Nanobody design against a bacterial fibronectin type-III domain

The site on this fibronectin type-III domain-containing protein posed a mixed chemical problem. One loop was crowded with carboxylates and amides, which are costly to pull out of water, while the stretch beside it offered mostly small side chains and exposed backbone.

Target sequence: MRAYNAGGNSDFSNTASATTFTPPSPPPAPSGLTATAVSASQINLTWTDNSDNEDGFRIERKKGSGGIWSQITTVGAGVTAYSNTGLSRRTTYYYRVRAYNSGGNSNYSNQATAKTL

Starting nanobody sequence: EVQLVESGGGLVQAGGSLRLSCAASGSIADSEKMRWYRQAPGKQRELVASIRGSGKIYYVDSVKGRFTISRDNAENTLYLQMNSLKPEDTAVYYCWDVVPAIFPKVYWGQGTQVTVSS

Structure prediction before any mutation:
């Protein structure tokens, strides 16, 4: 059993009352994702945070147009930037970002792409 | 570096009111979001209310109509007016701030206790 909001159970020690869960609505998607190559090994991301109830953002990346998306990190609530380091030189990366909370994930942002120097 | 210090908590009877303050050690004018969170004993910290630099406000359903978040950029202070308090509002209340930057910074206060007796 999982509890993920502060429902109205005032006497949790006796467990006589049912726990009512109303998860929050998932956040709206971020927008305006940009990717900027700043070196041979680093791409900086920024995006617009359209959410007021997010717990954070999930950042996904793929290497090259034929790559496989994977989540490379999460960042906390209200954070709208991330520096992706350790990348291969002269390589194209694609990114997408989504917000999340205990109610689920948003849709993805636009995709952004940049090629390291 | 920004420090956030909450005050205004205390003991109040059900139906009563409290006004929480969160004083910032620096300017909050550029803060993208400021929030109040709370943590009741044995529970996870939960969002209560959020206010953007634009003035857009969000409340969780359990406090809508009873709580009012506001900010005063000239005084570098975030407020939470809590009316019609219930025993289930008993918690430590935390101020939270995020400042946009190339490396965004998130700040938390130390918390102030609110206890609502039945």
């Amino acid at each position: 059993m999982r509890a993920y909001n502060a429902g109205g159970n005032s006497d949790f020690s006796n467990t006589a009352s049912a726990t009512t869960f109303t998860p929050p609505s998932p956040p709206p998607a971020p927008s305006g994702l940009t990717a900027t190559a700043v070196s041979a090994s680093q791409i900086n991301l920024t995006w617009t945070d359209n959410s007021d109830n997010e717990d954070g953002f999930r950042i996904e990346r793929k290497k090259g147009s034929g790559g496989i998306w994977s989540q490379i990190t999460t960042v906390g609530a209200g954070v709208t930037a991330y520096s992706n380091t350790g990348l291969s030189r002269r390589t194209t990366y694609y990114y997408r970002v989504r917000a999340y909370n205990s109610g689920g994930n948003s849709n993805y942002s636009n995709q952004a792409t940049a090629k390291t120097l | 570096e920004v420090q956030l210090v909450e005050s205004g908590g205390g003991l109040v009877q059900a139906g009563g009111s409290l006004r929480l303050s969160c004083a910032a050690s620096g300017s909050i004018a550029d803060s993208e979001k400021m929030r109040w969170y709370r943590q009741a004993p044995g529970k996870q910290r939960e969002l209560v209310a959020s206010i953007r630099g634009s003035g857009k406000i969000y409340y969780v359903d359990s406090v809508k109509g009873r709580f009012t978040i506001s900010r005063d950029n000239a005084e570098n202070t975030l407020y939470l007016q809590m009316n019609s308090l219930k025993p289930e509002d008993t918690a430590v209340y935390y101020c939270w701030d995020v400042v946009p930057a190339i490396f965004p910074k998130v700040y938390w206060g130390q918390g102030t206790q609110v206890t609502v007796s039945s």

Numbering runs sequentially along each chain, not by an antibody scheme. All structures and binding effects here were predicted, and experiments might show otherwise.

At the start, binder K33, R35, R52, K56 and Y58 and framework L47 faced the target's acidic loop, D49 to E54. The binder's CDR3 lay across target A77 to A81.

The first step changed K to I at position 33 and R to K at position 35, both in CDR1. K33 had formed salt bridges with target D49 and E54 and hydrogen-bonded to the S51 backbone. R35 had paired with E54 and bonded to the D52 and E54 backbone. The pair was predicted to leave the binder far less potent than the running best. No reliable complex emerged, perhaps because isoleucine lacks charge and lysine donates fewer hydrogen bonds than arginine.

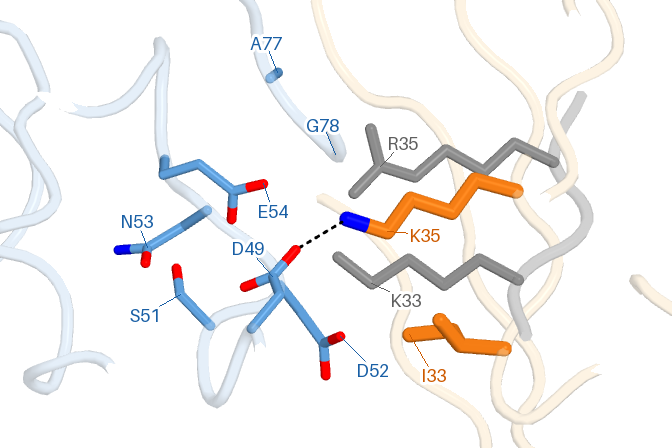
K33I and R35K near target D49, S51, D52 and E54, with old side chains gray, new ones orange and target residues blue. Throughout, dashed lines are the polar contacts of just the one model drawn; the text follows the consensus of the predictions, so the two can differ.

Next came V to E at position 98, where the CDR3 valine had rested against target G78. This was a large predicted setback. The binder found no dependable placement, plausibly because a carboxylate had no partner on that small, uncharged patch.

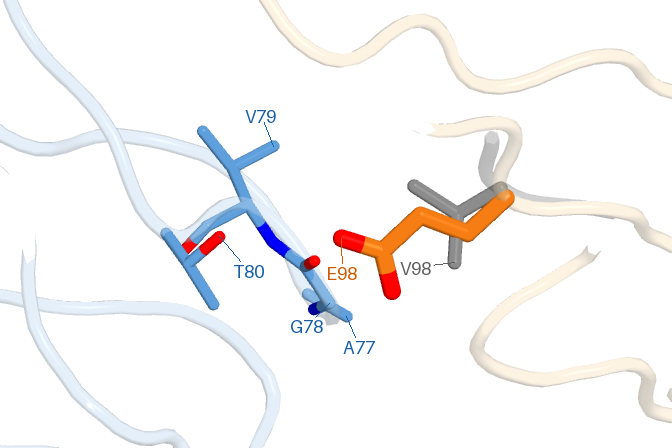
V98E laid onto the earlier design's pose, beside target A77 to T80.

The following step combined K to R at position 33 with K to T at position 56. K33 had bridged target D49 and E54, and K56 in CDR2 had lain against D52 in a salt bridge. Predicted binding was far worse. R33 added a bridge to D52, but T56 only grazed that residue, while binder R35 lost its D52 backbone bond and R52 its D49 bridge. The bulkier arginine may have disturbed its neighbours.

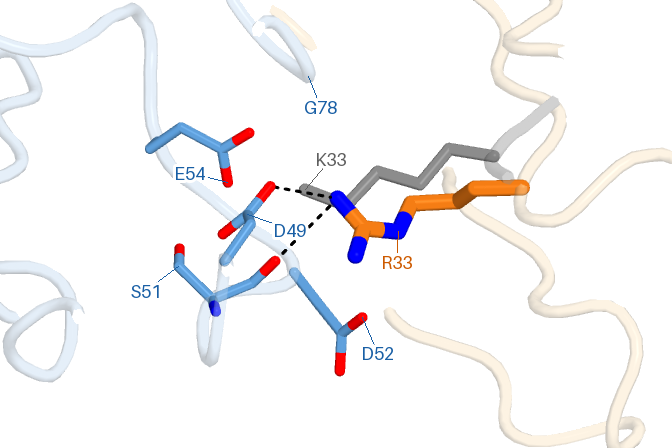
K33R among target D49, S51, D52 and E54.

Then came K to R at position 56, replacing the lysine paired with target D52. The binder was predicted to bind more strongly, and became the running best. R56 kept the salt bridge and added a hydrogen bond to the target's N50 backbone, probably because its broad guanidinium could serve both partners.

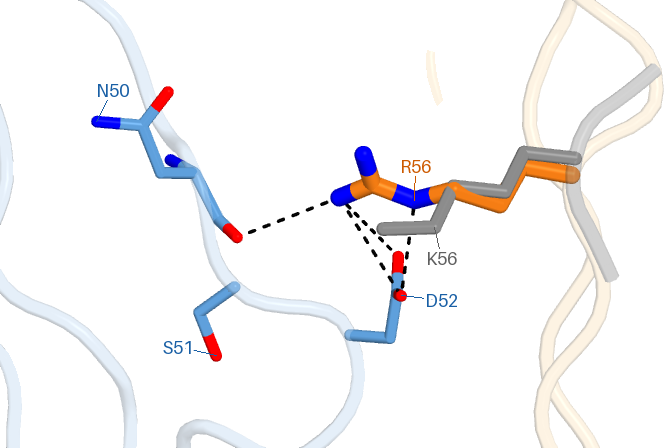
K56R beside target N50, S51 and D52.

R to T at position 56 was tried with I to F at position 102. R56 had held target N50 and D52, and I102 in CDR3 had brushed S83. The modelled association was weaker than in the running best. T56 hardly reached D52, and F102 only skimmed target N44 and A81. The binder shifted, bringing R52 against D52 and W96 against G78 but taking P104 off V79. Losing the arginine's bonds was a likely cost.

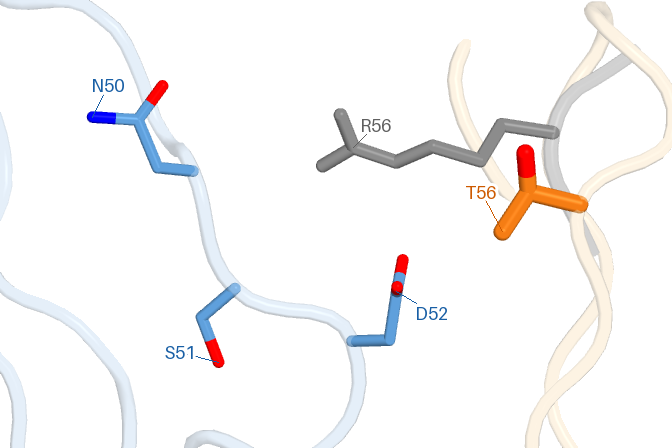
R56T beside target N50, S51 and D52.

R to G at position 56 removed the side chain that had bonded to target N50 and D52. The complex was predicted to weaken. Glycine made no lasting contact, which suggested those bonds mattered.

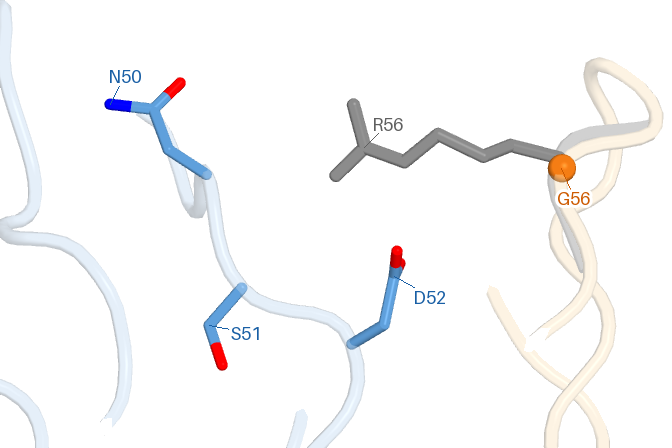
R56G beside target N50, S51 and D52.

The next step paired K to R at position 33 with R to G at position 56, altering the partners of target D49, S51 and E54 and of N50 and D52, respectively. The binder was predicted to be far less potent. R33 kept the lysine's contacts and G56 made none. In a shifted pose, binder W96 met G78 and F103 met S83, but R52 again lost its D49 bridge. The drop exceeded that for G56 alone, suggesting that arginine fitted poorly at 33 despite its charge.

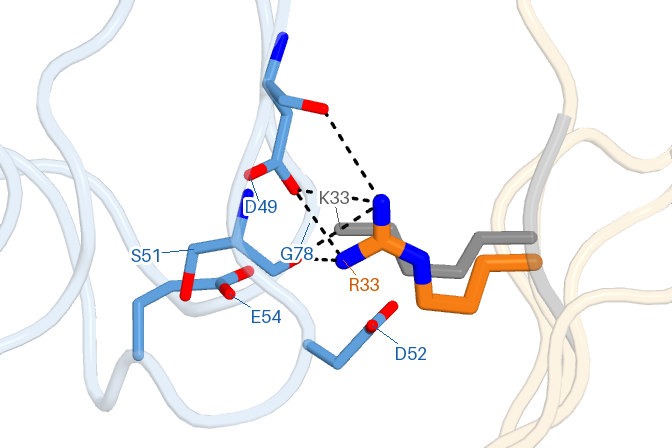
R33 in place of K33, among target D49, S51, D52 and E54.

R to T at position 56 was then made alone, again replacing the partner of target N50 and D52. It was a predicted setback. Threonine, short and uncharged, scarcely reached D52, so this change could account for the earlier decline alongside F102.

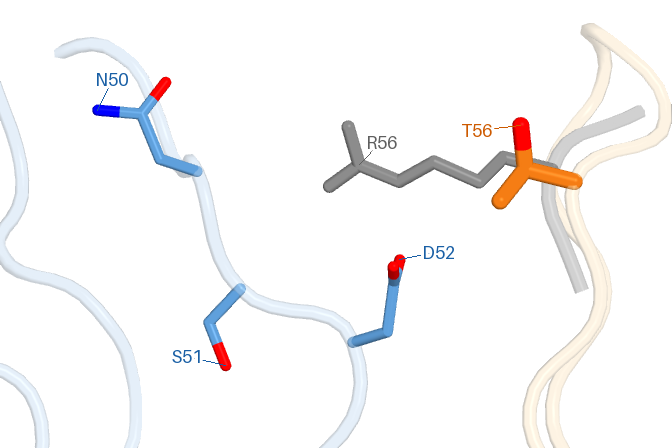
The single change R56T near target N50 and D52.

V to Y at position 98 replaced the valine lying against target G78. Computed binding was far worse. Tyrosine covered G78 and V79 and hydrogen-bonded to T80, including its backbone, but binder K33 and R35 lost their backbone bonds to S51 and E54. The ring apparently gained its contacts at the expense of the hold on the acidic loop.

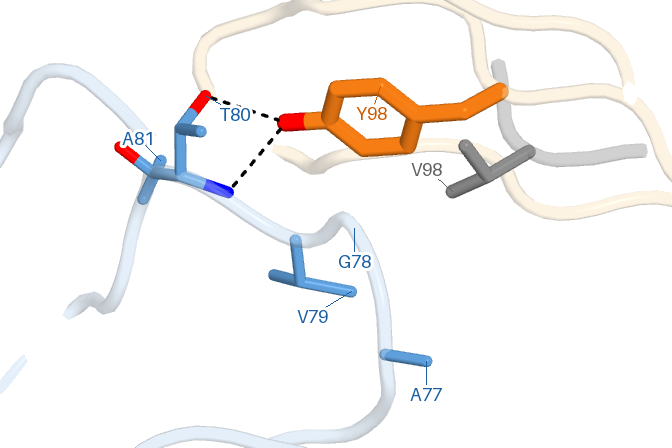
V98Y beside target G78, V79 and T80.

R to Y at position 35 came with R to E at position 56. These arginines had formed salt bridges with target E54 and D52, respectively. The variant was expected to bind far less strongly. No credible complex was modelled, probably because two positive charges were gone and a negative one had been placed near D52.

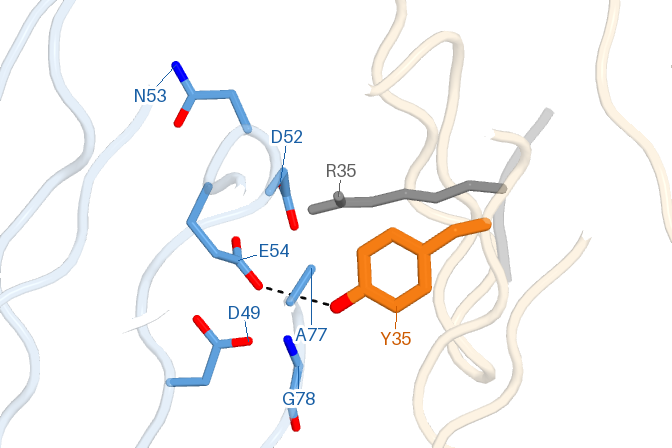
R35Y near target D52, N53 and E54.

In CDR3, A to G at position 101 was combined with P to W at position 104. A101 had brushed target A81, and P104 had rested on V79. The modelled association was stronger, and this became the running best. W104 spread over G78, V79 and T80, while G101 made no lasting contact. As the binder shifted, K33 took over contact with G78 from V98. The broad indole probably suited this exposed stretch, although glycine may have helped the loop adjust.

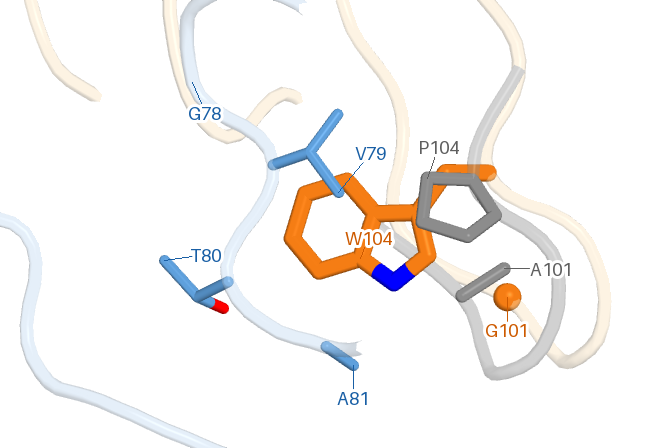
A101G and P104W beside target G78 to A81.

A to S at position 29 in CDR1 was tried with K to G at position 105 in CDR3. Neither old residue had steadily touched the target. The complex was predicted to hold about as before, and the changes were not kept. Both new residues also stayed out of contact, which likely explained the indifference.

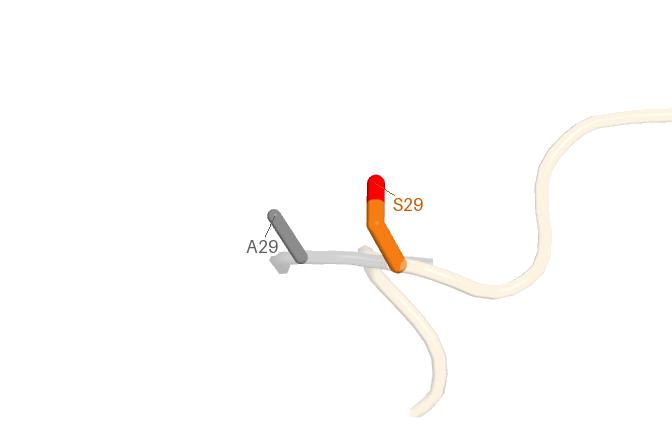
A29S, with no target residue close enough to draw.

Next were Y to K at position 58 and W to Y at position 104. Y58 in CDR2 had lain against target D52 and N53, and W104 over G78 to T80. The binder was predicted to be far less potent. Its placement became uncertain, possibly because aromatic surface was reduced on both sides of the site.

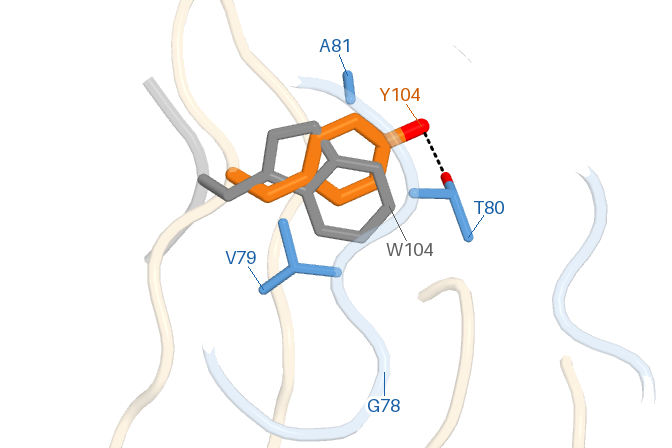
W104Y beside target G78 to A81.

R to G at position 35 accompanied Y to L at position 58. R35 had bonded to target D52 and E54, and Y58 had covered D52 and N53. This was a large predicted setback. No trustworthy complex formed, plausibly because the acidic loop lost both a charged partner and a flat ring.

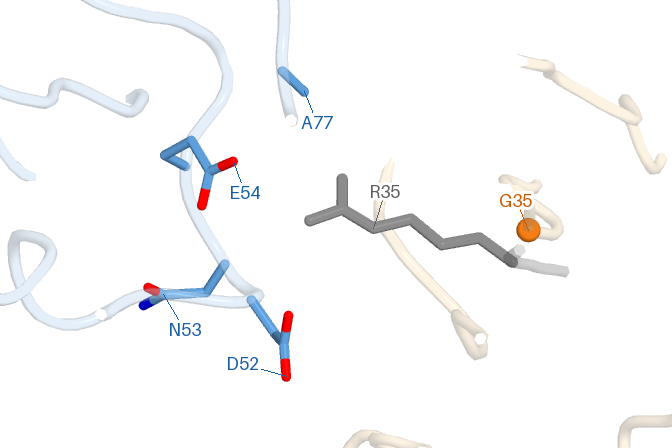
R35G near target D52, N53 and E54.

R to N at position 35 and W to G at position 104 replaced the partners of target D52 and E54 and of G78 to T80. Predicted binding was far worse. Neither new residue held a contact. The binder shifted, with W96 meeting G78 and F103 meeting A81 while K33 left G78. Both replacements were probably too short to reach the target.

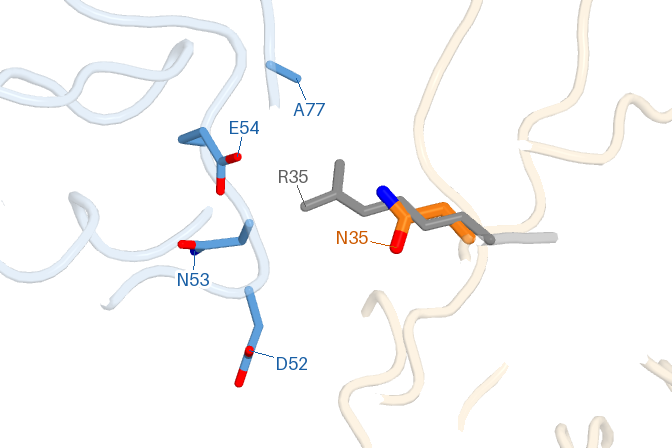
R35N near target D52, N53 and E54.

K to G at position 105 was then made alone, at a residue with no steady target contact. The binder was expected to bind with about unchanged strength, and the running best stood. Glycine made no contact either, so this side chain seemed dispensable.

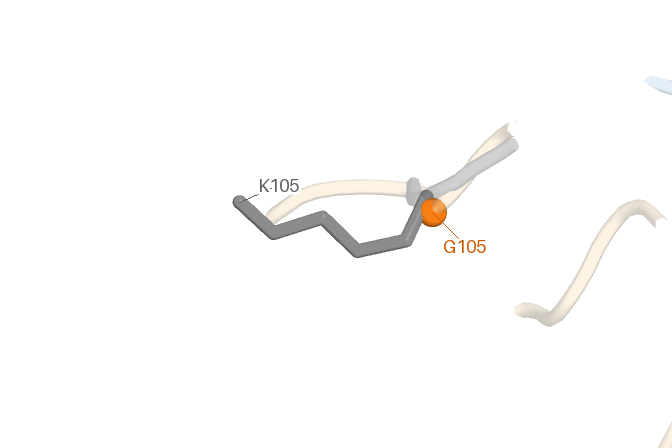
K105G, with no target residue close enough to draw.

A to S at position 29 returned with F to P at position 103 in CDR3. Neither old residue had kept a contact with the target. The modelled association was stronger, and the variant became the running best. The contacts did not explain this, since neither new residue engaged the target and W104 lost touch with T80. Proline may have favorably stiffened CDR3, but it was never tried alone.

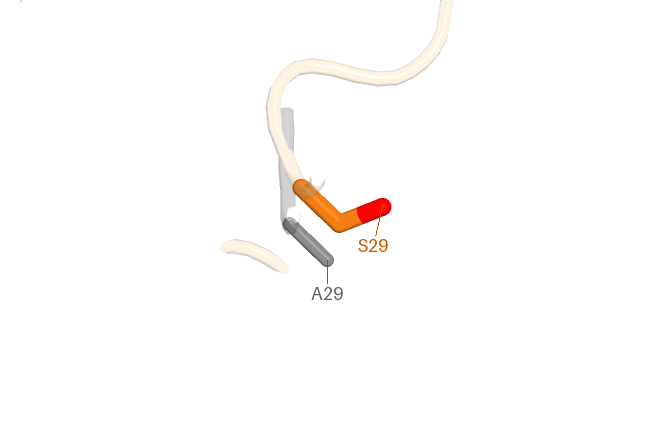
S29 in place of A29, with no target residue near enough to show.

That design was the best overall. It carried S29, R56, G101, P103 and W104, and was predicted to bind far better than the starting nanobody, with a confidently modelled interface.

Final sequence: EVQLVESGGGLVQAGGSLRLSCAASGSISDSEKMRWYRQAPGKQRELVASIRGSGRIYYVDSVKGRFTISRDNAENTLYLQMNSLKPEDTAVYYCWDVVPGIPWKVYWGQGTQVTVSS

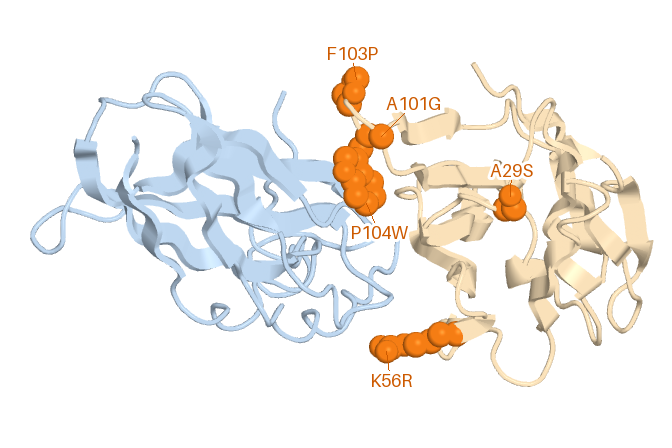
The whole final complex, with the target pale blue, the binder pale orange and side chains that differ from the start as orange spheres.

Overall, the predictions favored long, positively charged side chains that met both the carboxylates and the backbone of the target's acidic loop. These were lysine at binder position 33, arginine at 35 and 56, and the untested R52. Binder Y58 and L47 covered target N53, while W96 and W104 supplied broad rings for A77 to V79. The evidence for positions 33, 35, 58 and 104 came only from paired changes.

The predictions argued against short or acidic residues at 56, replacing R35 or Y58, shrinking W104, and putting glutamate or tyrosine in place of V98. Even a charge-preserving arginine at 33 fared poorly, and new contacts did not pay when they disturbed the bonds to the acidic loop.